Engineer: The target is an archaeal bis(5'-nucleosyl)-tetraphosphatase (asymmetrical), and the binder is a 66-residue minibinder.

Target: MGREISAAAVVYYEKQFLLLKYELGHWEFVKGHVEEGESPKDTVMRELREETGITEAKLMDGFKETYDYFFKKEGETIYKKVYCFLIRSETEKVELSFEHVDYRWLPFEKAIEKATYKNAKTILRKAKKFLELKTK

Starting design: EEPRDLVLELRDGDATAQMFAYPDDPQYIMVFTLGDHVFTANTGADDDAPDIFKKVLEVFVRENGQ

Predicted structure:
């Protein structure tokens, strides 16, 4: 069984969450593989910049969530772990890379509806709960 | 509360594994339990899912059951 590690960014701006539409048609977070020599934290900040052009953003301390999934790749079962970070953007401006076909900033309830996968919906709920505790 | 369908269920001794479909999710959700150990993960809702499910149960039991 092979293993892959990725990092994902739950990005928010003024109570709205960022979702990207991938070429295969699903809506998900900014996400990418952790490369050699990177921590998951380094990966997520690099992917945010590369995928959206956002550089004026802050990683929120204390939010650490993960999810796991399995898929087949060339006949091999691959286990993927995704480290999720919460990131506050200082801008809503997005410049998509060629790998993505659309994006949306959405308030929580609409973001839950738009996200394609249940694991992403679960992470969104945890992020909202985290933000409610931090701002109160 | 959210409707779900049990797609497949396996047992390996005291370990149980269940794979669920949810109406709005193109993935199956797999839940594995053995005593106090619980592991949940997703897989694509496609022809590969049963083989993946069985393989993951094998690994789960090996790593937590013995």
């Amino acid at each position: 069984m092979g293993r892959e590690i990725s990092a994902a960014a739950v990005v928010y701006y003024e109570k709205q969450f960022l979702l990207l539409k991938y070429e295969l048609g699903h809506w998900e977070f900014v996400k990418g593989h952790v490369e050699e020599g990177e921590s998951p934290k380094d990966t997520v900040m690099r992917e945010l910049r590369e995928e959206t052009g956002i550089t004026e953003a802050k990683l929120m301390d204390g939010f650490k969530e993960t999810y796991d999934y399995f898929f087949k790749k060339e006949g091999e079962t691959i286990y993927k772990k995704v480290y999720c970070f919460l990131i506050r953007s200082e801008t809503e401006k997005v410049e998509l890379s060629f790998e993505h076909v659309d994006y949306r900033w959405l308030p929580f309830e609409k973001a839950i509806e738009k996200a394609t996968y249940k694991n992403a919906k679960t992470i969104l709920r945890k992020a909202k709960k985290f933000l409610e505790l931090k701002t109160k | 509360e959210e409707p779900r369908d049990l797609v497949l269920e396996l047992r390996d001794g005291d370990a149980t594994a269940q794979m669920f479909a949810y109406p709005d999710d193109p993935q199956y959700i797999m839940v594995f339990t053995l005593g106090d150990h619980v592991f949940t993960a997703n897989t694509g809702a496609d022809d590969d899912a049963p083989d993946i499910f069985k393989k993951v149960l094998e690994v789960f039991v090996r790593e937590n059951g013995q």

How does the binder sit?

Analyst: Every contact and outcome here reflects a computed structure, with no laboratory measurement behind it. The binder's fourth strand pairs with a target strand, binder N42 making backbone hydrogen bonds to target D68 and F70. Binder M30, F39, A41, T43, I52 and V56 gather around target F70. Nearby, binder Y22, D25, P26, Q27 and I29 meet the target stretch from T116 to K118.

Engineer: What does K55E do, in the binder's helix?

Analyst: It scores about level with the start, which remains the baseline. Glutamate keeps the contact with target M1 and adds a salt bridge to target K72 and a hydrogen bond to T77. Binder I29, F39 and A41 lose some packing, which may offset those gains.

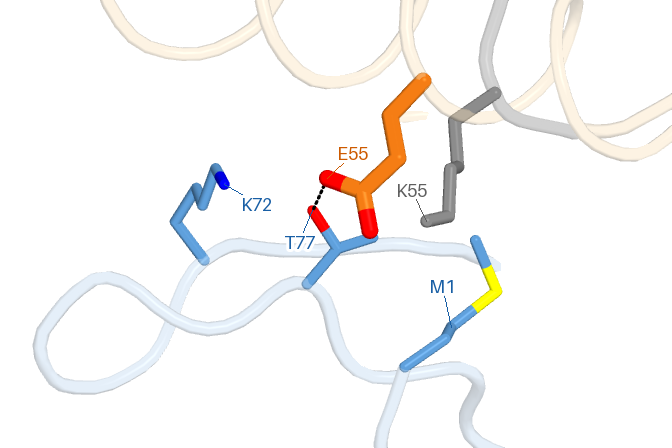
Binder swap K55E beside target M1, K72 and T77, with the old side chain gray, the new one orange and target residues blue. The close-ups each come from a single predicted structure, whose polar contacts are dashed; the text counts only contacts that most of the models share.

Engineer: And F39K, on the fourth strand?

Analyst: That mutant scores far below the baseline. Phenylalanine lies against target D68 and F70, whereas with lysine the binder cannot be placed reliably. A flexible, charged chain is probably a poor substitute for a ring beside F70.

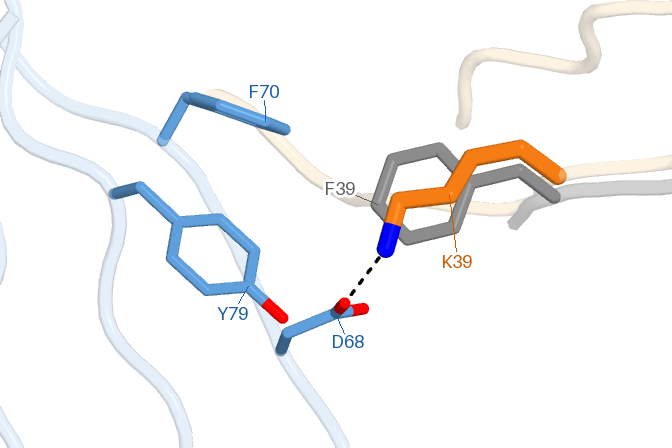
Binder swap F39K with target D68, F70 and Y79.

Engineer: What about N42Y+I52Y, in that strand and the helix?

Analyst: Far below the baseline. Binder N42 ordinarily pairs with the target strand, while I52 rests on target F70, F71, K72 and T77. The mutant has no dependable predicted arrangement. Bulky tyrosines may crowd the interface, but neither swap can be blamed separately.

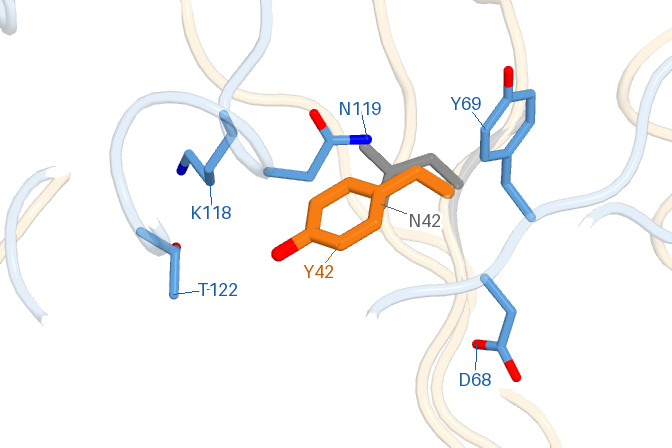
Binder swap N42Y with target D68, Y69 and N119.

Engineer: How does Y22N fare, in a binder loop?

Analyst: It falls far below the baseline. Tyrosine leans on target K118, and with asparagine the prediction settles on no clear binding mode. An aromatic ring can cover lysine's hydrocarbon stem, which a short amide probably cannot.

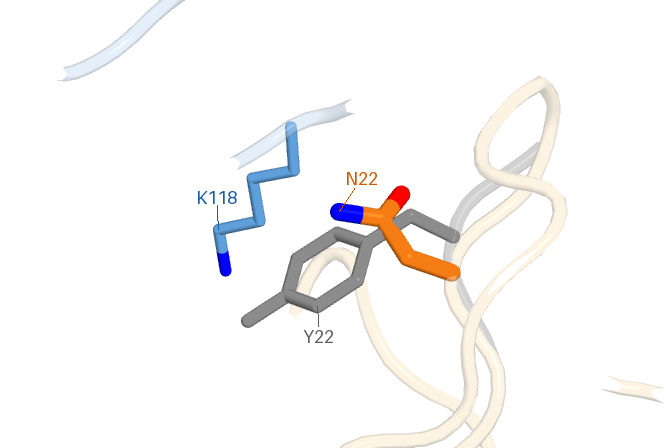
Binder swap Y22N with target K118.

Engineer: Take I29E+V59L, on the third strand and the helix.

Analyst: This pair scores far above the baseline and replaces it. Binder position 29 trades packing against target K118 for a salt bridge, while L59 settles against target M1, which valine only grazes. Binder E2 loses its own bridge to K118. Charge pairing and longer reach could both help, though their shares are unresolved.

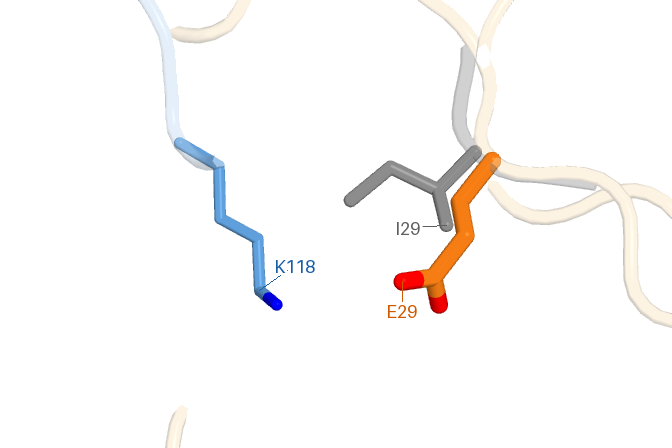
Binder swap I29E with target K118.

Engineer: With those carried forward, what does G44P do on the fourth strand?

Analyst: It scores above the baseline and is kept. Glycine hardly reaches target F70, but proline sits against target Y69 and F71, and binder D25 and Q27 gain packing too. The ring plausibly offers these aromatics a nonpolar surface while stiffening the backbone.

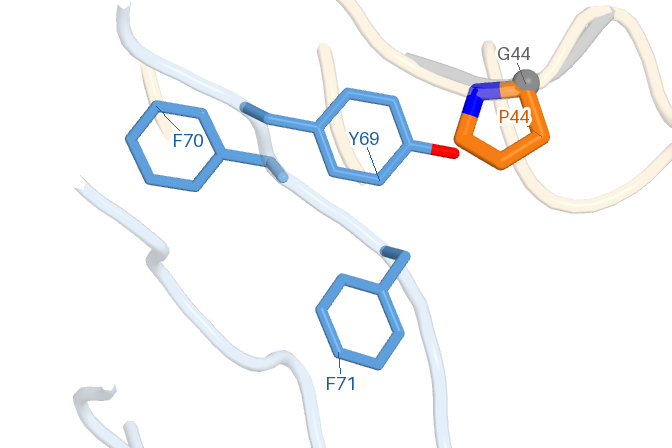
Binder swap G44P with target Y69, F70 and F71.

Engineer: And D25L+L59F, in the loop and helix?

Analyst: The mutant comes in below the baseline. Binder L25 touches target K118 but lacks aspartate's hydrogen bond to that residue's backbone and its contact with target Y117. Binder F59 still meets target M1. The missing bond may matter, although neighboring contacts also shift and the swaps come together.

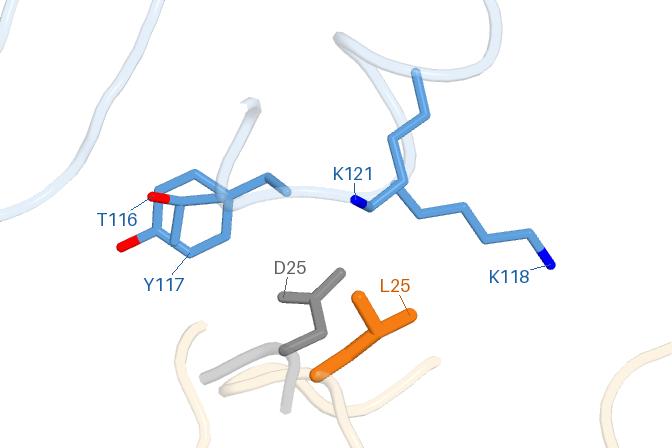
Binder swap D25L with target T116, Y117 and K118.

Engineer: What happens with P26A, in the same loop?

Analyst: It scores far below the baseline. Proline nestles against target T116 and Y117, while alanine holds no consistent contact. Both the ring's surface and its restraint on the loop may count.

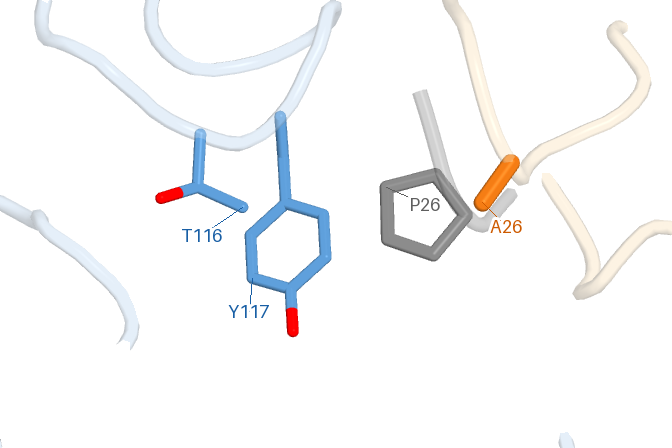
Binder swap P26A with target T116 and Y117.

Engineer: Back on the fourth strand, how about F39L?

Analyst: That lands far below the baseline, with no trustworthy placement of the binder. Since leucine and lysine both fare badly, hydrophobicity alone seems insufficient. The patch at target D68 and F70 appears to prefer a broad, flat ring.

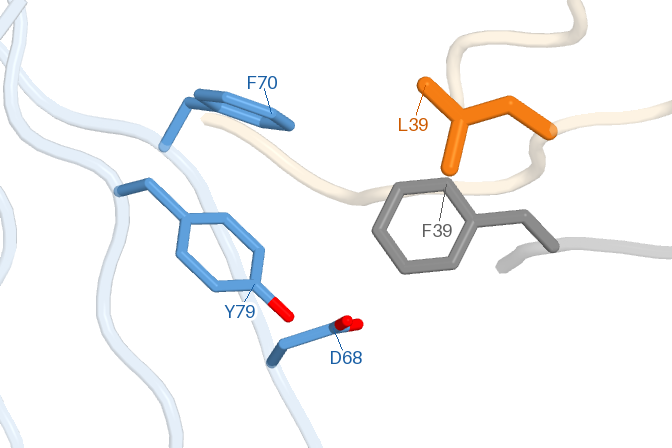
Binder swap F39L with target D68, F70 and Y79.

Engineer: What about combining loop and helix swaps in P26L+K55E?

Analyst: Together they score far below the baseline. Leucine still touches target T116 and Y117, and E55 bridges to target K72, but binder E29 loses its salt bridge to target K118. K55E alone is neutral in the starting design, so suspicion falls on losing proline, though the background differs.

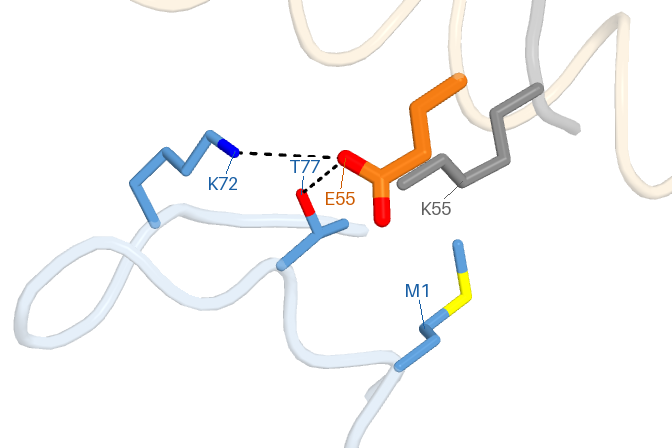
Binder swap K55E with target M1, K72 and T77.

Engineer: And V56M, in the helix?

Analyst: It drops far below the baseline. Both side chains contact target F70, and binder I52 gains packing with target K72, so the contacts do not explain the result.

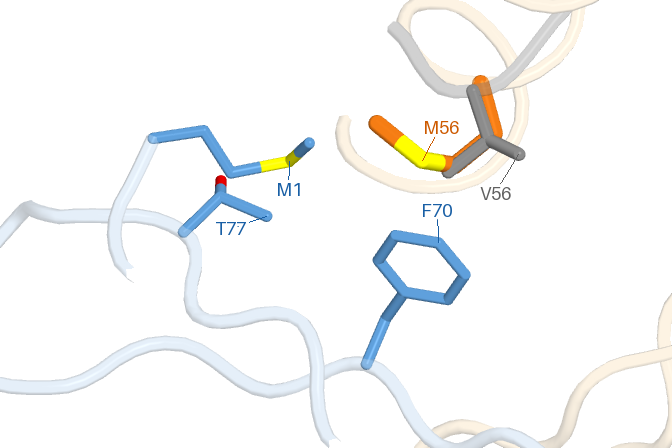
Binder swap V56M with target M1, F70 and T77.

Engineer: How does the loop swap D25S compare?

Analyst: It scores below the baseline. Serine only skims target T116, Y117 and K118, giving up aspartate's packing and its hydrogen bond to the K118 backbone. The leucine mutant lacks that bond too, suggesting it helps seat the loop.

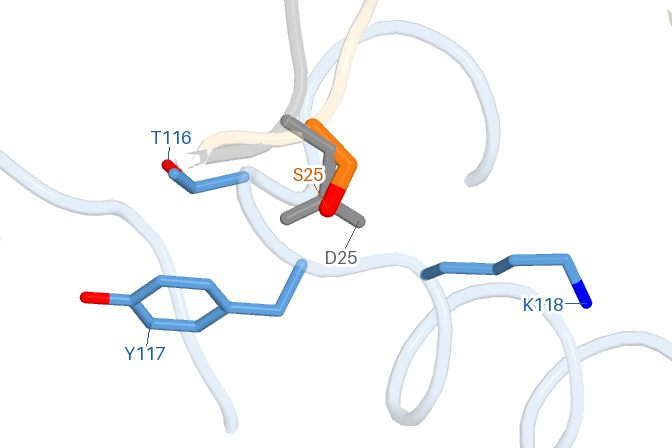
Binder swap D25S with target T116, Y117 and K118.

Engineer: What does A41S do on the pairing strand?

Analyst: This one ends up below the baseline. Serine keeps the contact with target F70 and replaces packing against target D68 with a hydrogen bond. Elsewhere, binder E2 loses a salt bridge to target R125, and binder Y22 and D25 lose packing. The new bond may not repay the cost of burying a hydroxyl.

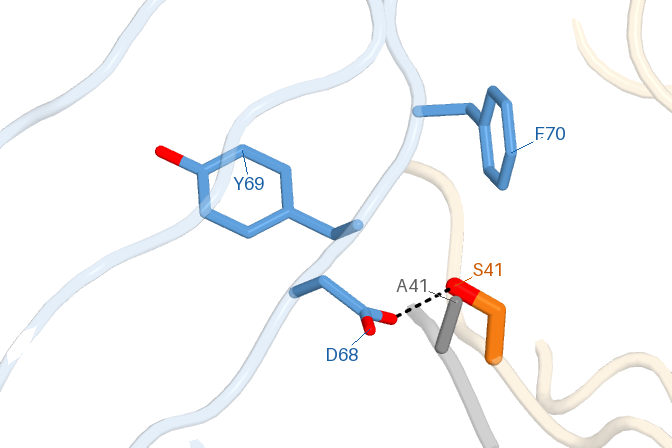
Binder swap A41S with target D68, Y69 and F70.

Engineer: And D24G, in the loop?

Analyst: It scores above the baseline and carries forward. Either residue scarcely brushes target T116, so direct contacts offer no explanation. Binder E2 gains packing with target K121, while binder M30 leaves target F70. Glycine may let the loop turn more comfortably.

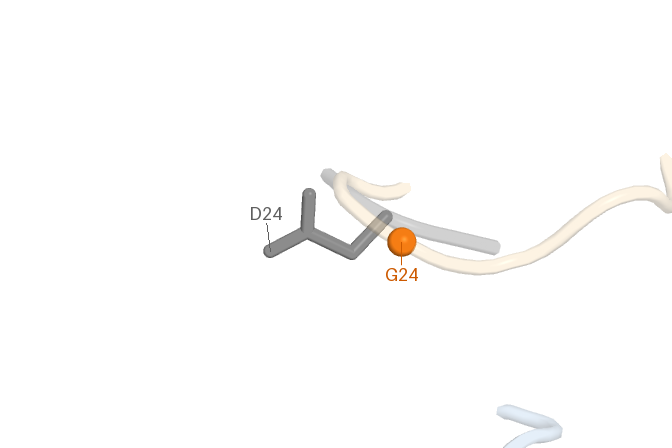
Binder swap D24G, with no target residue near enough to be drawn.

Engineer: What about E2Y+P44M, near the binder's N terminus and on the fourth strand?

Analyst: The pair scores far below the baseline. Tyrosine touches target K118 in place of glutamate's contact with target K121 and salt bridge to R125. Methionine keeps target Y69 but loses F71, and binder E29 loses its packing on K118. Either swap could be responsible.

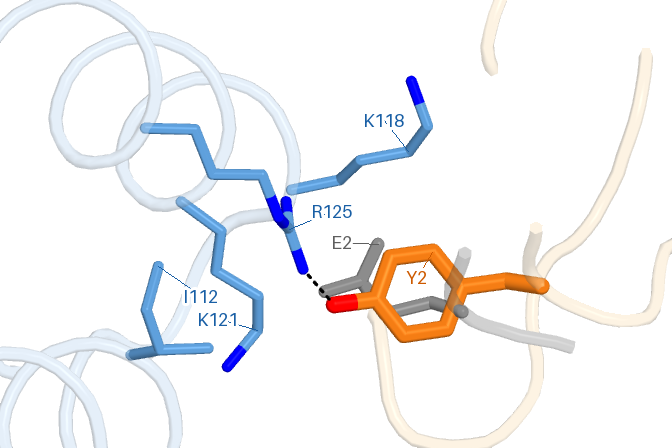
Binder swap E2Y with target K118, K121 and R125.

Engineer: How does E29D fare on the third strand?

Analyst: Far below the baseline. Aspartate retains the salt bridge to target K118 but no longer lies against it, and binder E2 loses its bridge to target R125. Glutamate's extra carbon seems to allow packing and charge pairing together, where isoleucine and aspartate each supply only one.

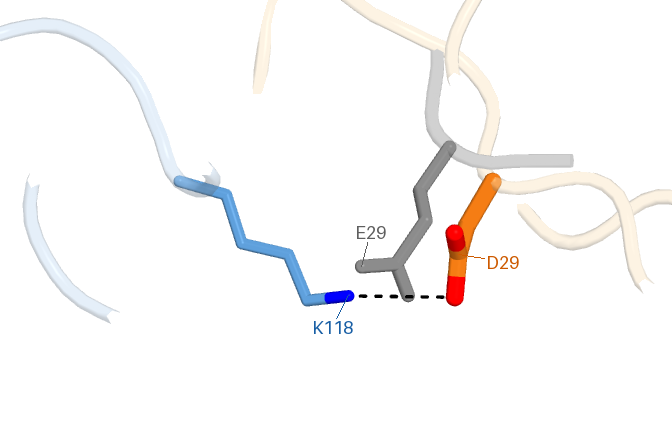
Binder swap E29D with target K118.

Engineer: Which design ranks highest overall?

Analyst: The one carrying D24G+I29E+G44P+V59L. It scores far above the start, and its interface is predicted with confidence.

Final design: EEPRDLVLELRDGDATAQMFAYPGDPQYEMVFTLGDHVFTANTPADDDAPDIFKKVLELFVRENGQ

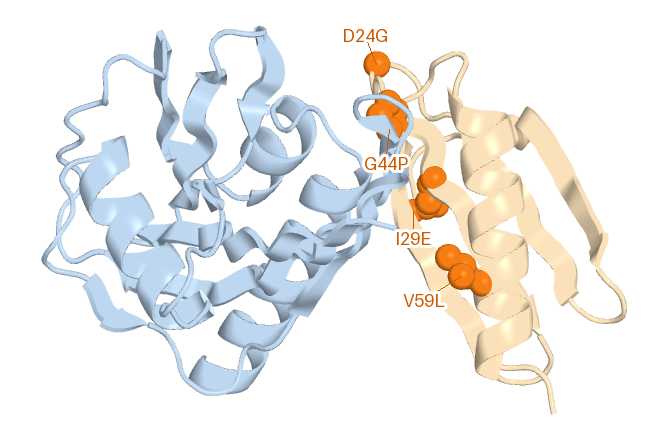
The whole final complex, with the target pale blue, the binder pale orange and side chains that differ from the start as orange spheres.

Engineer: So what does this target want from a binder?

Analyst: The predictions favor a strand paired with target D68 to F70 through binder N42, with nonpolar groups around target F70: aromatic F39, small A41, and branched I52 and V56. They also favor binder P44 against target Y69 and F71. Binder L59 reaches target M1, though its separate contribution is unknown.

Around target T116 to K118, the preferred binder has an aromatic ring at 22, glycine at 24, aspartate at 25, proline at 26 and glutamate at 29, with E2 reaching target R125. For predicted binding, avoid removing the rings at 22, 26 or 39, shortening the acids at 25 or 29, making 41 polar or lengthening 56. An added salt bridge or hydrogen bond is no assurance of gain when existing contacts are lost along with it.